# Fitting a nanobody to a KH domain protein

The target is a KH domain-containing protein from Eubacteriales bacteria. The site lies mostly along its beta strands, where hydrophobic side chains sit among charged ones, and extends to nearby loops and a helix.

Target sequence: MRDLVDYLVKQIIDEESYEIVMLEDDTNVEIKVFVDKDKIAKLIGKFGRTAKAIRILVKAAAQNSDKHYEVSIEEKK

Starting nanobody (VHH): EVQLLESGGGEVQPGGSLRLSCAASGFTFSSSHMSWYRQAPGKQREWVSVILRSGRESYAESVKGRFTISRDNAKNTLYLQMSSLRAEDTAVYYCARFSGSRLSPSSASWGQGTLVTVKP

Predicted structure:
Amino acid sequence: MRDLVDYLVKQIIDEESYEIVMLEDDTNVEIKVFVDKDKIAKLIGKFGRTAKAIRILVKAAAQNSDKHYEVSIEEKK
Amino acid sequence: EVQLLESGGGEVQPGGSLRLSCAASGFTFSSSHMSWYRQAPGKQREWVSVILRSGRESYAESVKGRFTISRDNAKNTLYLQMSSLRAEDTAVYYCARFSGSRLSPSSASWGQGTLVTVKP
């Protein structure tokens, strides 16, 4: 799943602009995409369409999982 | 051998503050992603906060704005500053260490935990 999100994100912004980790607990998997401030709007896209498309693909790929999958896009600090 | 030793737990009143520490040894601390998890009685273990080796931080929504994660790479120590504590924060708090980009309970090294109790 991390590799899918990485593949999608690198089509939109350069690989130096983000870092991806896959954070799990007993019931959830959260894929955190940490993005440089000046690139986050490009990853989200007009009306959030790009971010929504990424989330739809992740949920489809995870449809057989017992855990809840989410994608979190966060600004680099 | 990886060792993680939590400390700083105790009893506090609602609205109070505590600072948790996790002393680490047996691995390259600065190259690790570090995290706090917690487990309340009768509940599943849940993620609280993470600090990446890059220094990037993230928080569970239930603690955002109240808890601050930090690390001191020179002292091999992870911290969690907790403020505005509530009854639902009562749990055993665990330090977790990850060497890769998959931060899973099954791939983590764990401490023994420190109990935080927020009195009603």

All structures here are computer models, and the effects on binding are predicted from them, not measured. Residues are numbered sequentially along each chain, not by an antibody scheme.

At the start, the nanobody's CDR2 loop covers the area around target E19, V21 and F34. CDR3 runs along target M22, L23 and E24, while the framework reaches target D25 and D26. Each mutant is made from, and compared with, the current lead, meaning the best design so far.

## The CDR2 and CDR3 footprints

Q: Binder E57, in CDR2, forms a salt bridge with target K77. Does E57Q weaken binding?

A: No, predicted binding looks unaffected. The neutral glutamine loses the bridge and only grazes target F34 and E74, so this charge pair probably contributes little. The starting design remains the current lead.

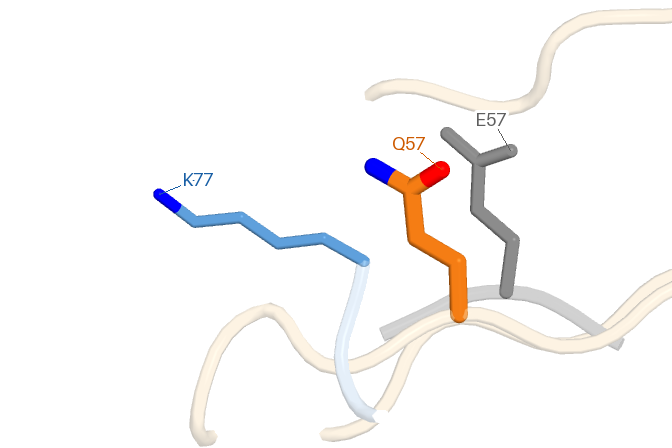
E57Q beside target K77, with the old side chain gray, the new one orange and the target blue. In every panel, a dashed line is a polar contact in that particular model; only those that persist from model to model count as bonds in the text.

Q: Binder L52, also in CDR2, rests against target E19, V21 and F34. What does L52G do to the strength of the complex?

A: It is predicted to weaken it. The mutant cannot be placed reliably, but glycine has no side chain and presumably leaves this largely hydrophobic patch uncovered.

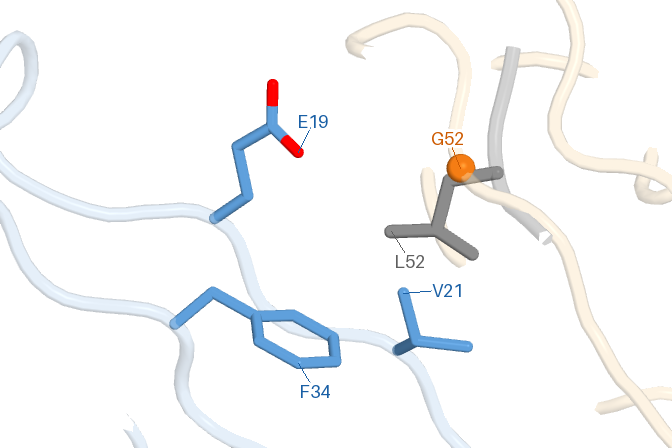
L52G with target E19, V21 and F34.

Q: In CDR3, binder L103 touches target L23 and makes backbone-to-backbone hydrogen bonds with M22 and E24. Is L103V an improvement or a regression?

A: A regression in predicted binding, with no dependable pose to inspect. Valine is one carbon smaller and may not reach far enough to fill the space.

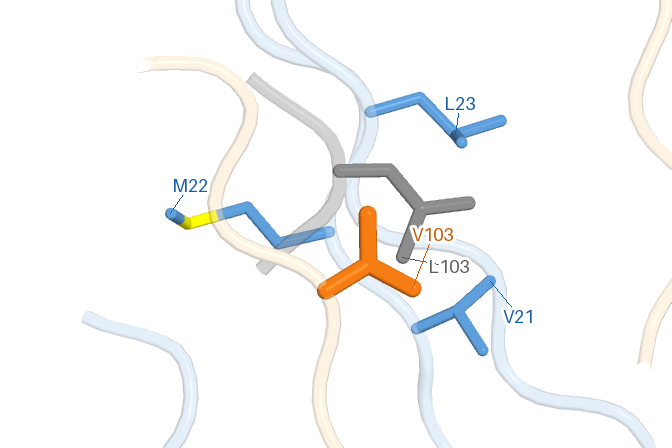
L103V with target V21, M22 and L23.

Q: L52N puts an amide where the binder's leucine meets target E19, V21 and F34. Does it show enhanced affinity over the current lead?

A: No, predicted affinity is greatly diminished. The new contacts are uncertain. Asparagine is near leucine in size but polar, so together with glycine it suggests that this position needs nonpolar bulk. L52 stays.

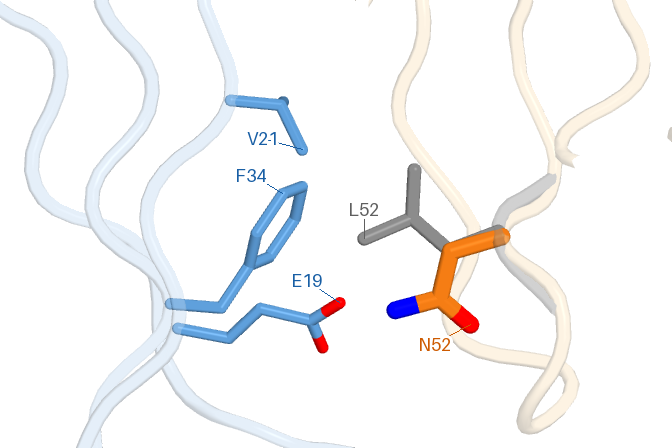
L52N laid onto the earlier design's pose, with target E19, V21 and F34.

Q: Binder R102, in CDR3, lies against target M22 and forms a salt bridge with E24. Would R102I bind more weakly or more strongly?

A: Probably neither, as the two are predicted to be roughly equal. Isoleucine only brushes target M22 and E24, which suggests the salt bridge is dispensable. The current lead keeps R102.

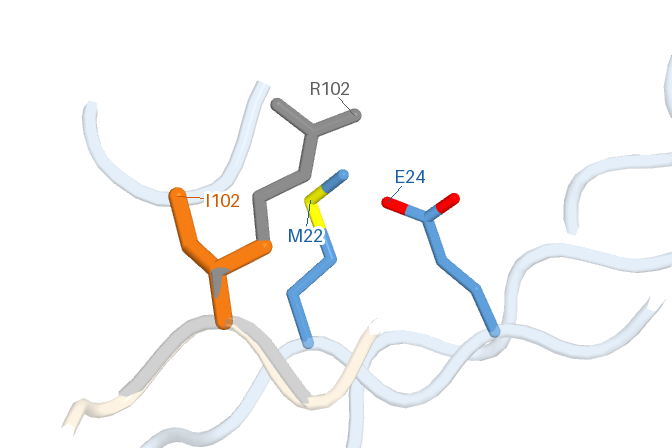
R102I with target M22 and E24.

Q: R102G removes the same binder side chain from target M22 and E24 altogether. Does it weaken binding?

A: Yes, in the prediction it does, and the pose is uncertain. Since isoleucine is tolerated, lost charge is an unlikely explanation by itself. Glycine may instead loosen a stretch of CDR3 whose backbone pairs with the target.

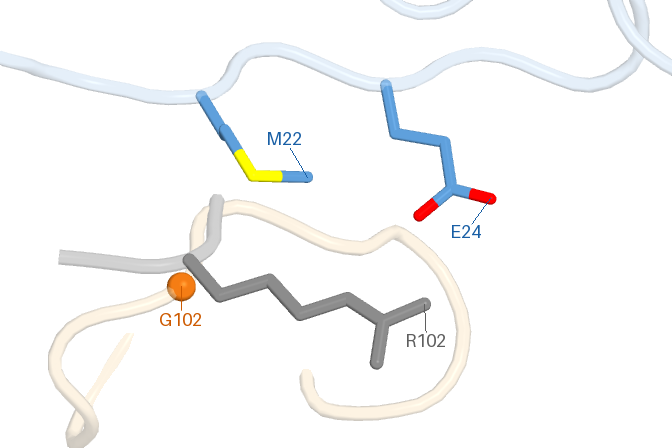
R102G with target M22 and E24.

## Around target K32, E74 and the M22–E24 strand

Q: Binder S58, in CDR2, hydrogen bonds to target K32 and E74 and sits against K32 and F34. Is S58K an improvement or a regression?

A: A large regression in computed binding. No reliable pose emerges, but a long lysine may crowd a spot that fits serine while bringing positive charge close to target K32.

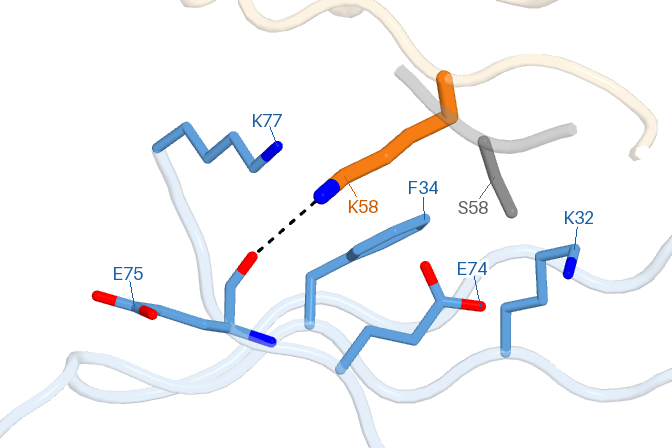
S58K with target K32, F34, E74, E75 and K77.

Q: Binder S104, in CDR3, contacts target E24. Does S104D show enhanced affinity?

A: No, predicted affinity is diminished. The aspartate's placement is unresolved, though repulsion from the acidic run of target E24, D25 and D26 is a plausible cause. The starting design is still the current lead.

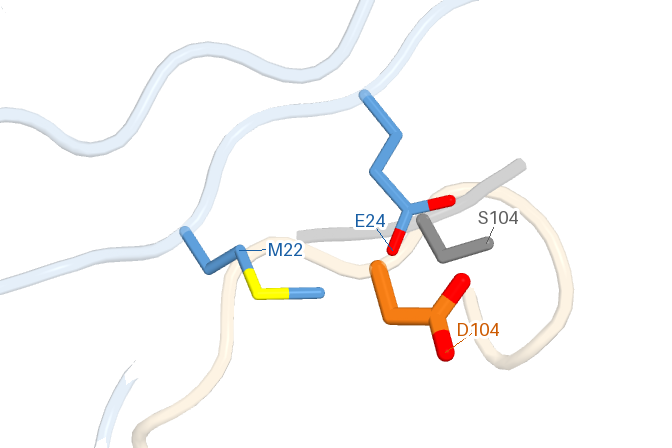
S104D laid onto the earlier design's pose, with target M22 and E24.

Q: L103I moves the branch point of the binder side chain that touches target L23, at a position backbone-bonded to M22 and E24. Would it bind more weakly or more strongly?

A: More strongly, by prediction, and it becomes the current lead. Isoleucine keeps the backbone bonds and contacts target V21 and M22 as well as L23. Binder S101 also gains contact with target V21, while framework Y37 loses its contacts with target E24 and D25, and framework Q44 leaves target D26.

Branching next to the backbone favors an extended strand, which may help here. Valine branches there too, however, so isoleucine's extra carbon seems to matter.

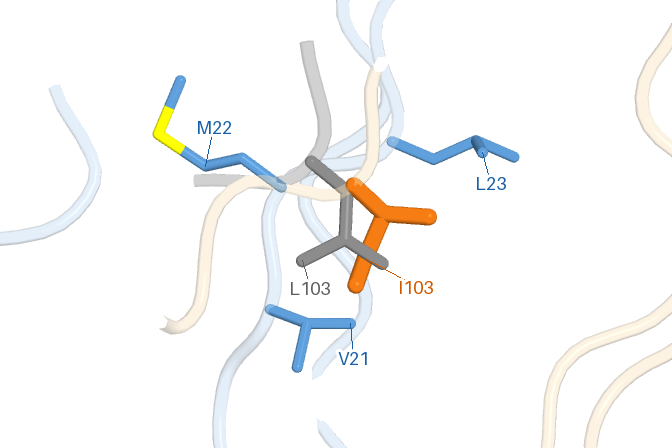
L103I with target V21, M22 and L23.

Q: S58G strips the binder of the small side chain first seen among target K32, F34 and E74. Does it weaken binding?

A: Yes, predicted binding falls sharply, and the mutant has no trustworthy pose. The serine's hydrogen bonding probably matters, although glycine's flexibility could also unsettle CDR2.

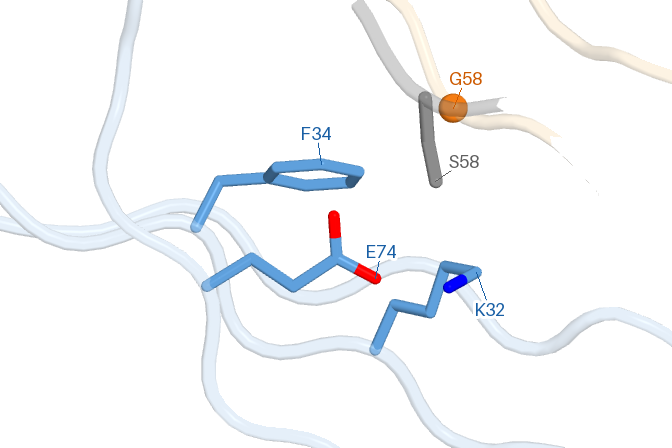
S58G with target K32, F34 and E74.

## The surface around target E19 and V21

Q: Binder R56, in CDR2, forms salt bridges with target E19 and D36 and lies against E19, F34 and the like-charged K76. What does R56L do to the strength of the complex?

A: It weakens it in the model, so R56 stays. Leucine touches target F34, K76 and K77 but forms no salt bridges. Framework Y37 and Q44 regain their contacts, while binder S101 and I103 lose touch with target V21, and S101 loses its backbone bond to target M22. Leucine's packing apparently does not repay these losses.

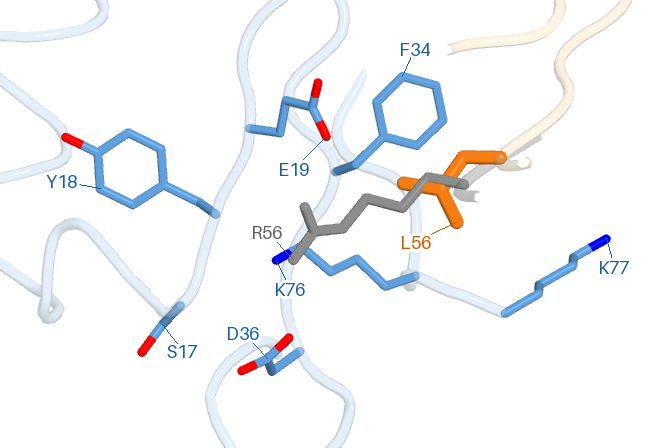
R56L with target residues including E19, F34, D36, K76 and K77.

Q: Binder H33, in CDR1, makes only glancing contact with target E19 and V21. Is H33Y an improvement or a regression?

A: An improvement in predicted binding, making H33Y+L103I the current lead. Tyrosine hydrogen bonds to target E19 and rests against V21. Its longer reach probably closes a gap that histidine leaves open.

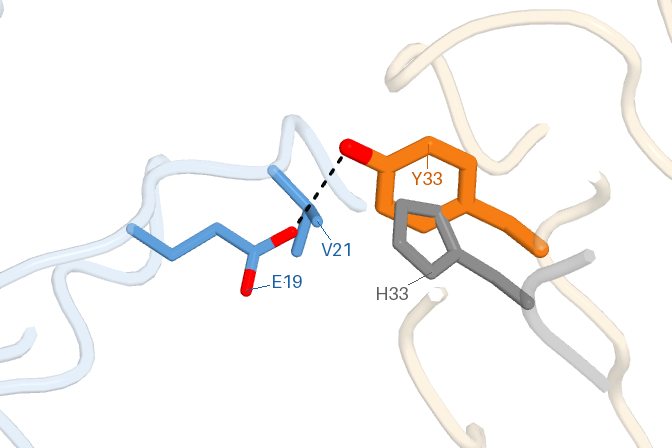
H33Y with target E19 and V21.

Q: Binder I103 contacts target V21, M22 and L23. Does restoring leucine with I103L enhance affinity now that binder Y33 is present?

A: No, computed affinity is greatly diminished. Leucine keeps the backbone bonds and the contact with target L23, but no longer packs against V21 or M22. The two residues are isomers, so shape is the likely difference.

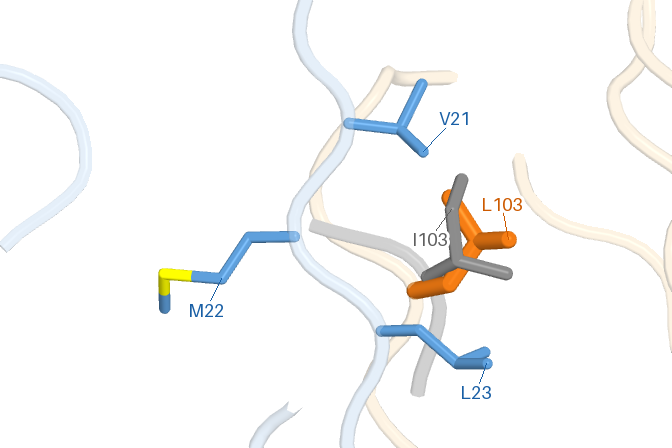
I103L with target V21, M22 and L23.

Q: Binder Y33 hydrogen bonds to target E19 and covers V21. Would Y33N bind more weakly or more strongly?

A: Far more weakly, the prediction says, with no settled pose. Asparagine can form hydrogen bonds, but it probably lacks the reach and broad ring surface that tyrosine offers here.

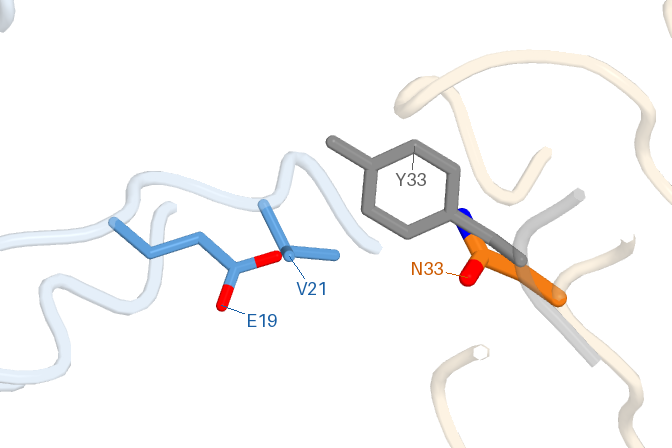
Y33N with target E19 and V21.

## Near target R2 and F34

Q: Binder S101, in CDR3, hydrogen bonds to target R2, touches V21 and pairs its backbone with M22. Does S101D weaken binding?

A: No, predicted binding looks unaffected, and S101 is retained. Aspartate forms a salt bridge with target R2 and keeps the V21 and M22 contacts. The cost of pulling water away from the charges may offset their attraction.

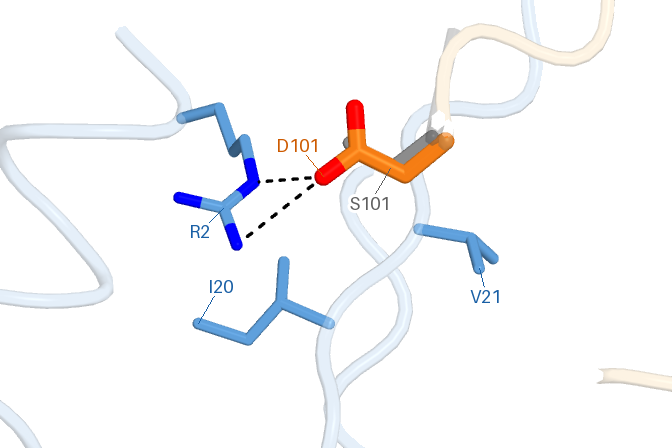
S101D with target R2, I20 and V21.

Q: Binder R56 still forms salt bridges with target E19 and D36 and contacts F34 and K76. What does R56I do to the strength of the complex?

A: It is predicted to strengthen it greatly, and the replacement joins the current lead. Isoleucine fits against target E19, F34 and K76 without salt bridges. Meanwhile, binder Y33 loses its hydrogen bond to target E19, and binder I103 loses its packing against target V21 and M22.

The contacts alone do not explain so large a gain. Nor does removing the charge, since leucine does that too. Isoleucine's shape may fit better, but leucine is tested without binder Y33, so the comparison is imperfect.

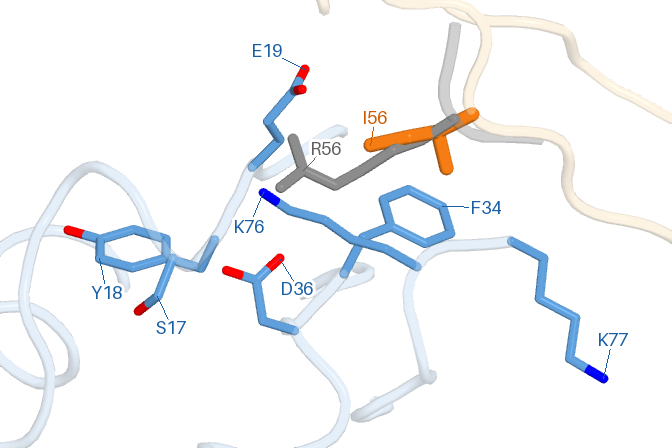
R56I with target residues including E19, F34, D36, K76 and K77.

Q: S101F puts an aromatic ring where the binder's serine hydrogen bonds to target R2 and touches V21. Is it an improvement or a regression?

A: Neither. Its predicted binding is on par, and the current lead is unchanged. Phenylalanine lies against target R2 and M22 and preserves the backbone bond to M22. Serine, aspartate and phenylalanine all make that bond, which may matter more than the side chain.

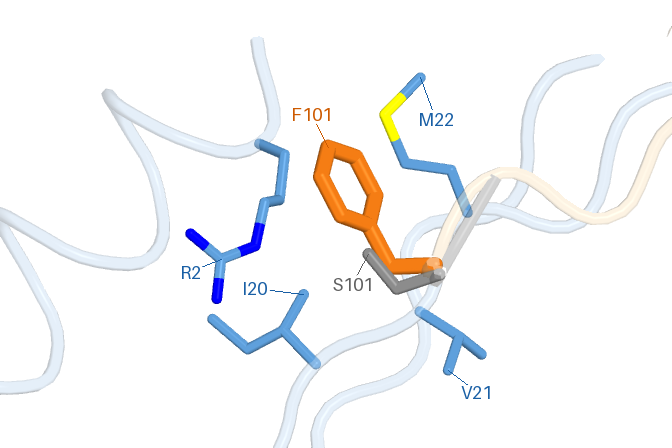
S101F with target R2, I20, V21 and M22.

Q: In the current lead, binder S58 hydrogen bonds to target E74 and touches F34. Does S58F show enhanced affinity?

A: No, predicted affinity is diminished. The ring contacts target V21, K32 and F34, but the E74 bond disappears. Binder W47 also loses contact with target K32, and binder I56 with target E19. Taken with lysine and glycine, this suggests a spot suited to a small hydrogen-bonding side chain.

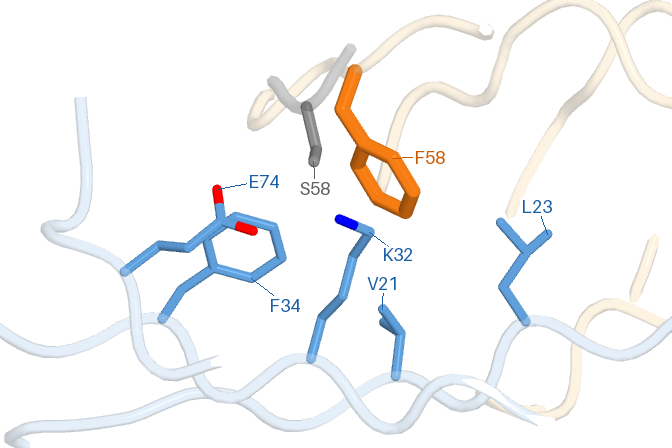
S58F with target V21, L23, K32, F34 and E74.

## The whole interface

The best design in the series is H33Y+R56I+L103I. It has a confidently modelled interface and is predicted to bind far better than the start.

Final sequence: EVQLLESGGGEVQPGGSLRLSCAASGFTFSSSYMSWYRQAPGKQREWVSVILRSGIESYAESVKGRFTISRDNAKNTLYLQMSSLRAEDTAVYYCARFSGSRISPSSASWGQGTLVTVKP

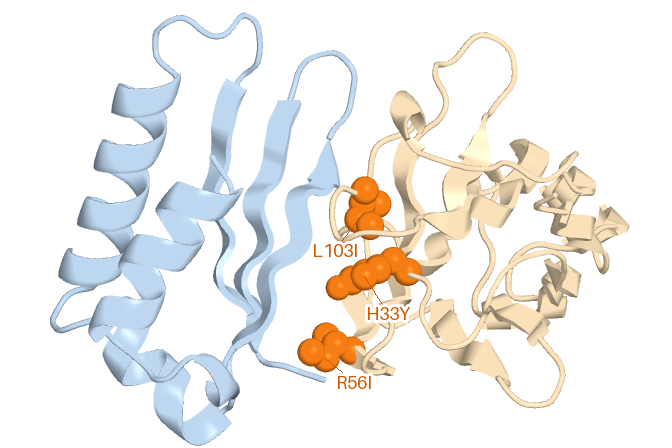
The final complex, with the target pale blue, the binder pale orange and the side chains that differ from the start as orange spheres.

The predictions favor a binder that covers target E19, V21 and F34 with well-fitted, largely nonpolar side chains: tyrosine at binder position 33, leucine at 52 and isoleucine at 56. Beside them, position 58 does best with a serine that hydrogen bonds to target E74. In CDR3, they favor backbone pairing with target M22 and E24, with isoleucine at 103 against target L23. Binder W47 and S54 also contact the target, but their importance is untested.

Salt bridges appear to count for less. Removing one at binder position 57 or 102, or adding one at 101, can leave predicted binding about the same.

The predictions argue against glycine at binder positions 52, 58 and 102, asparagine at 33 and 52, bulky residues at 58 and aspartate at 104. They also warn against treating hydrophobic residues as interchangeable: at both 56 and 103, isoleucine is favored over leucine.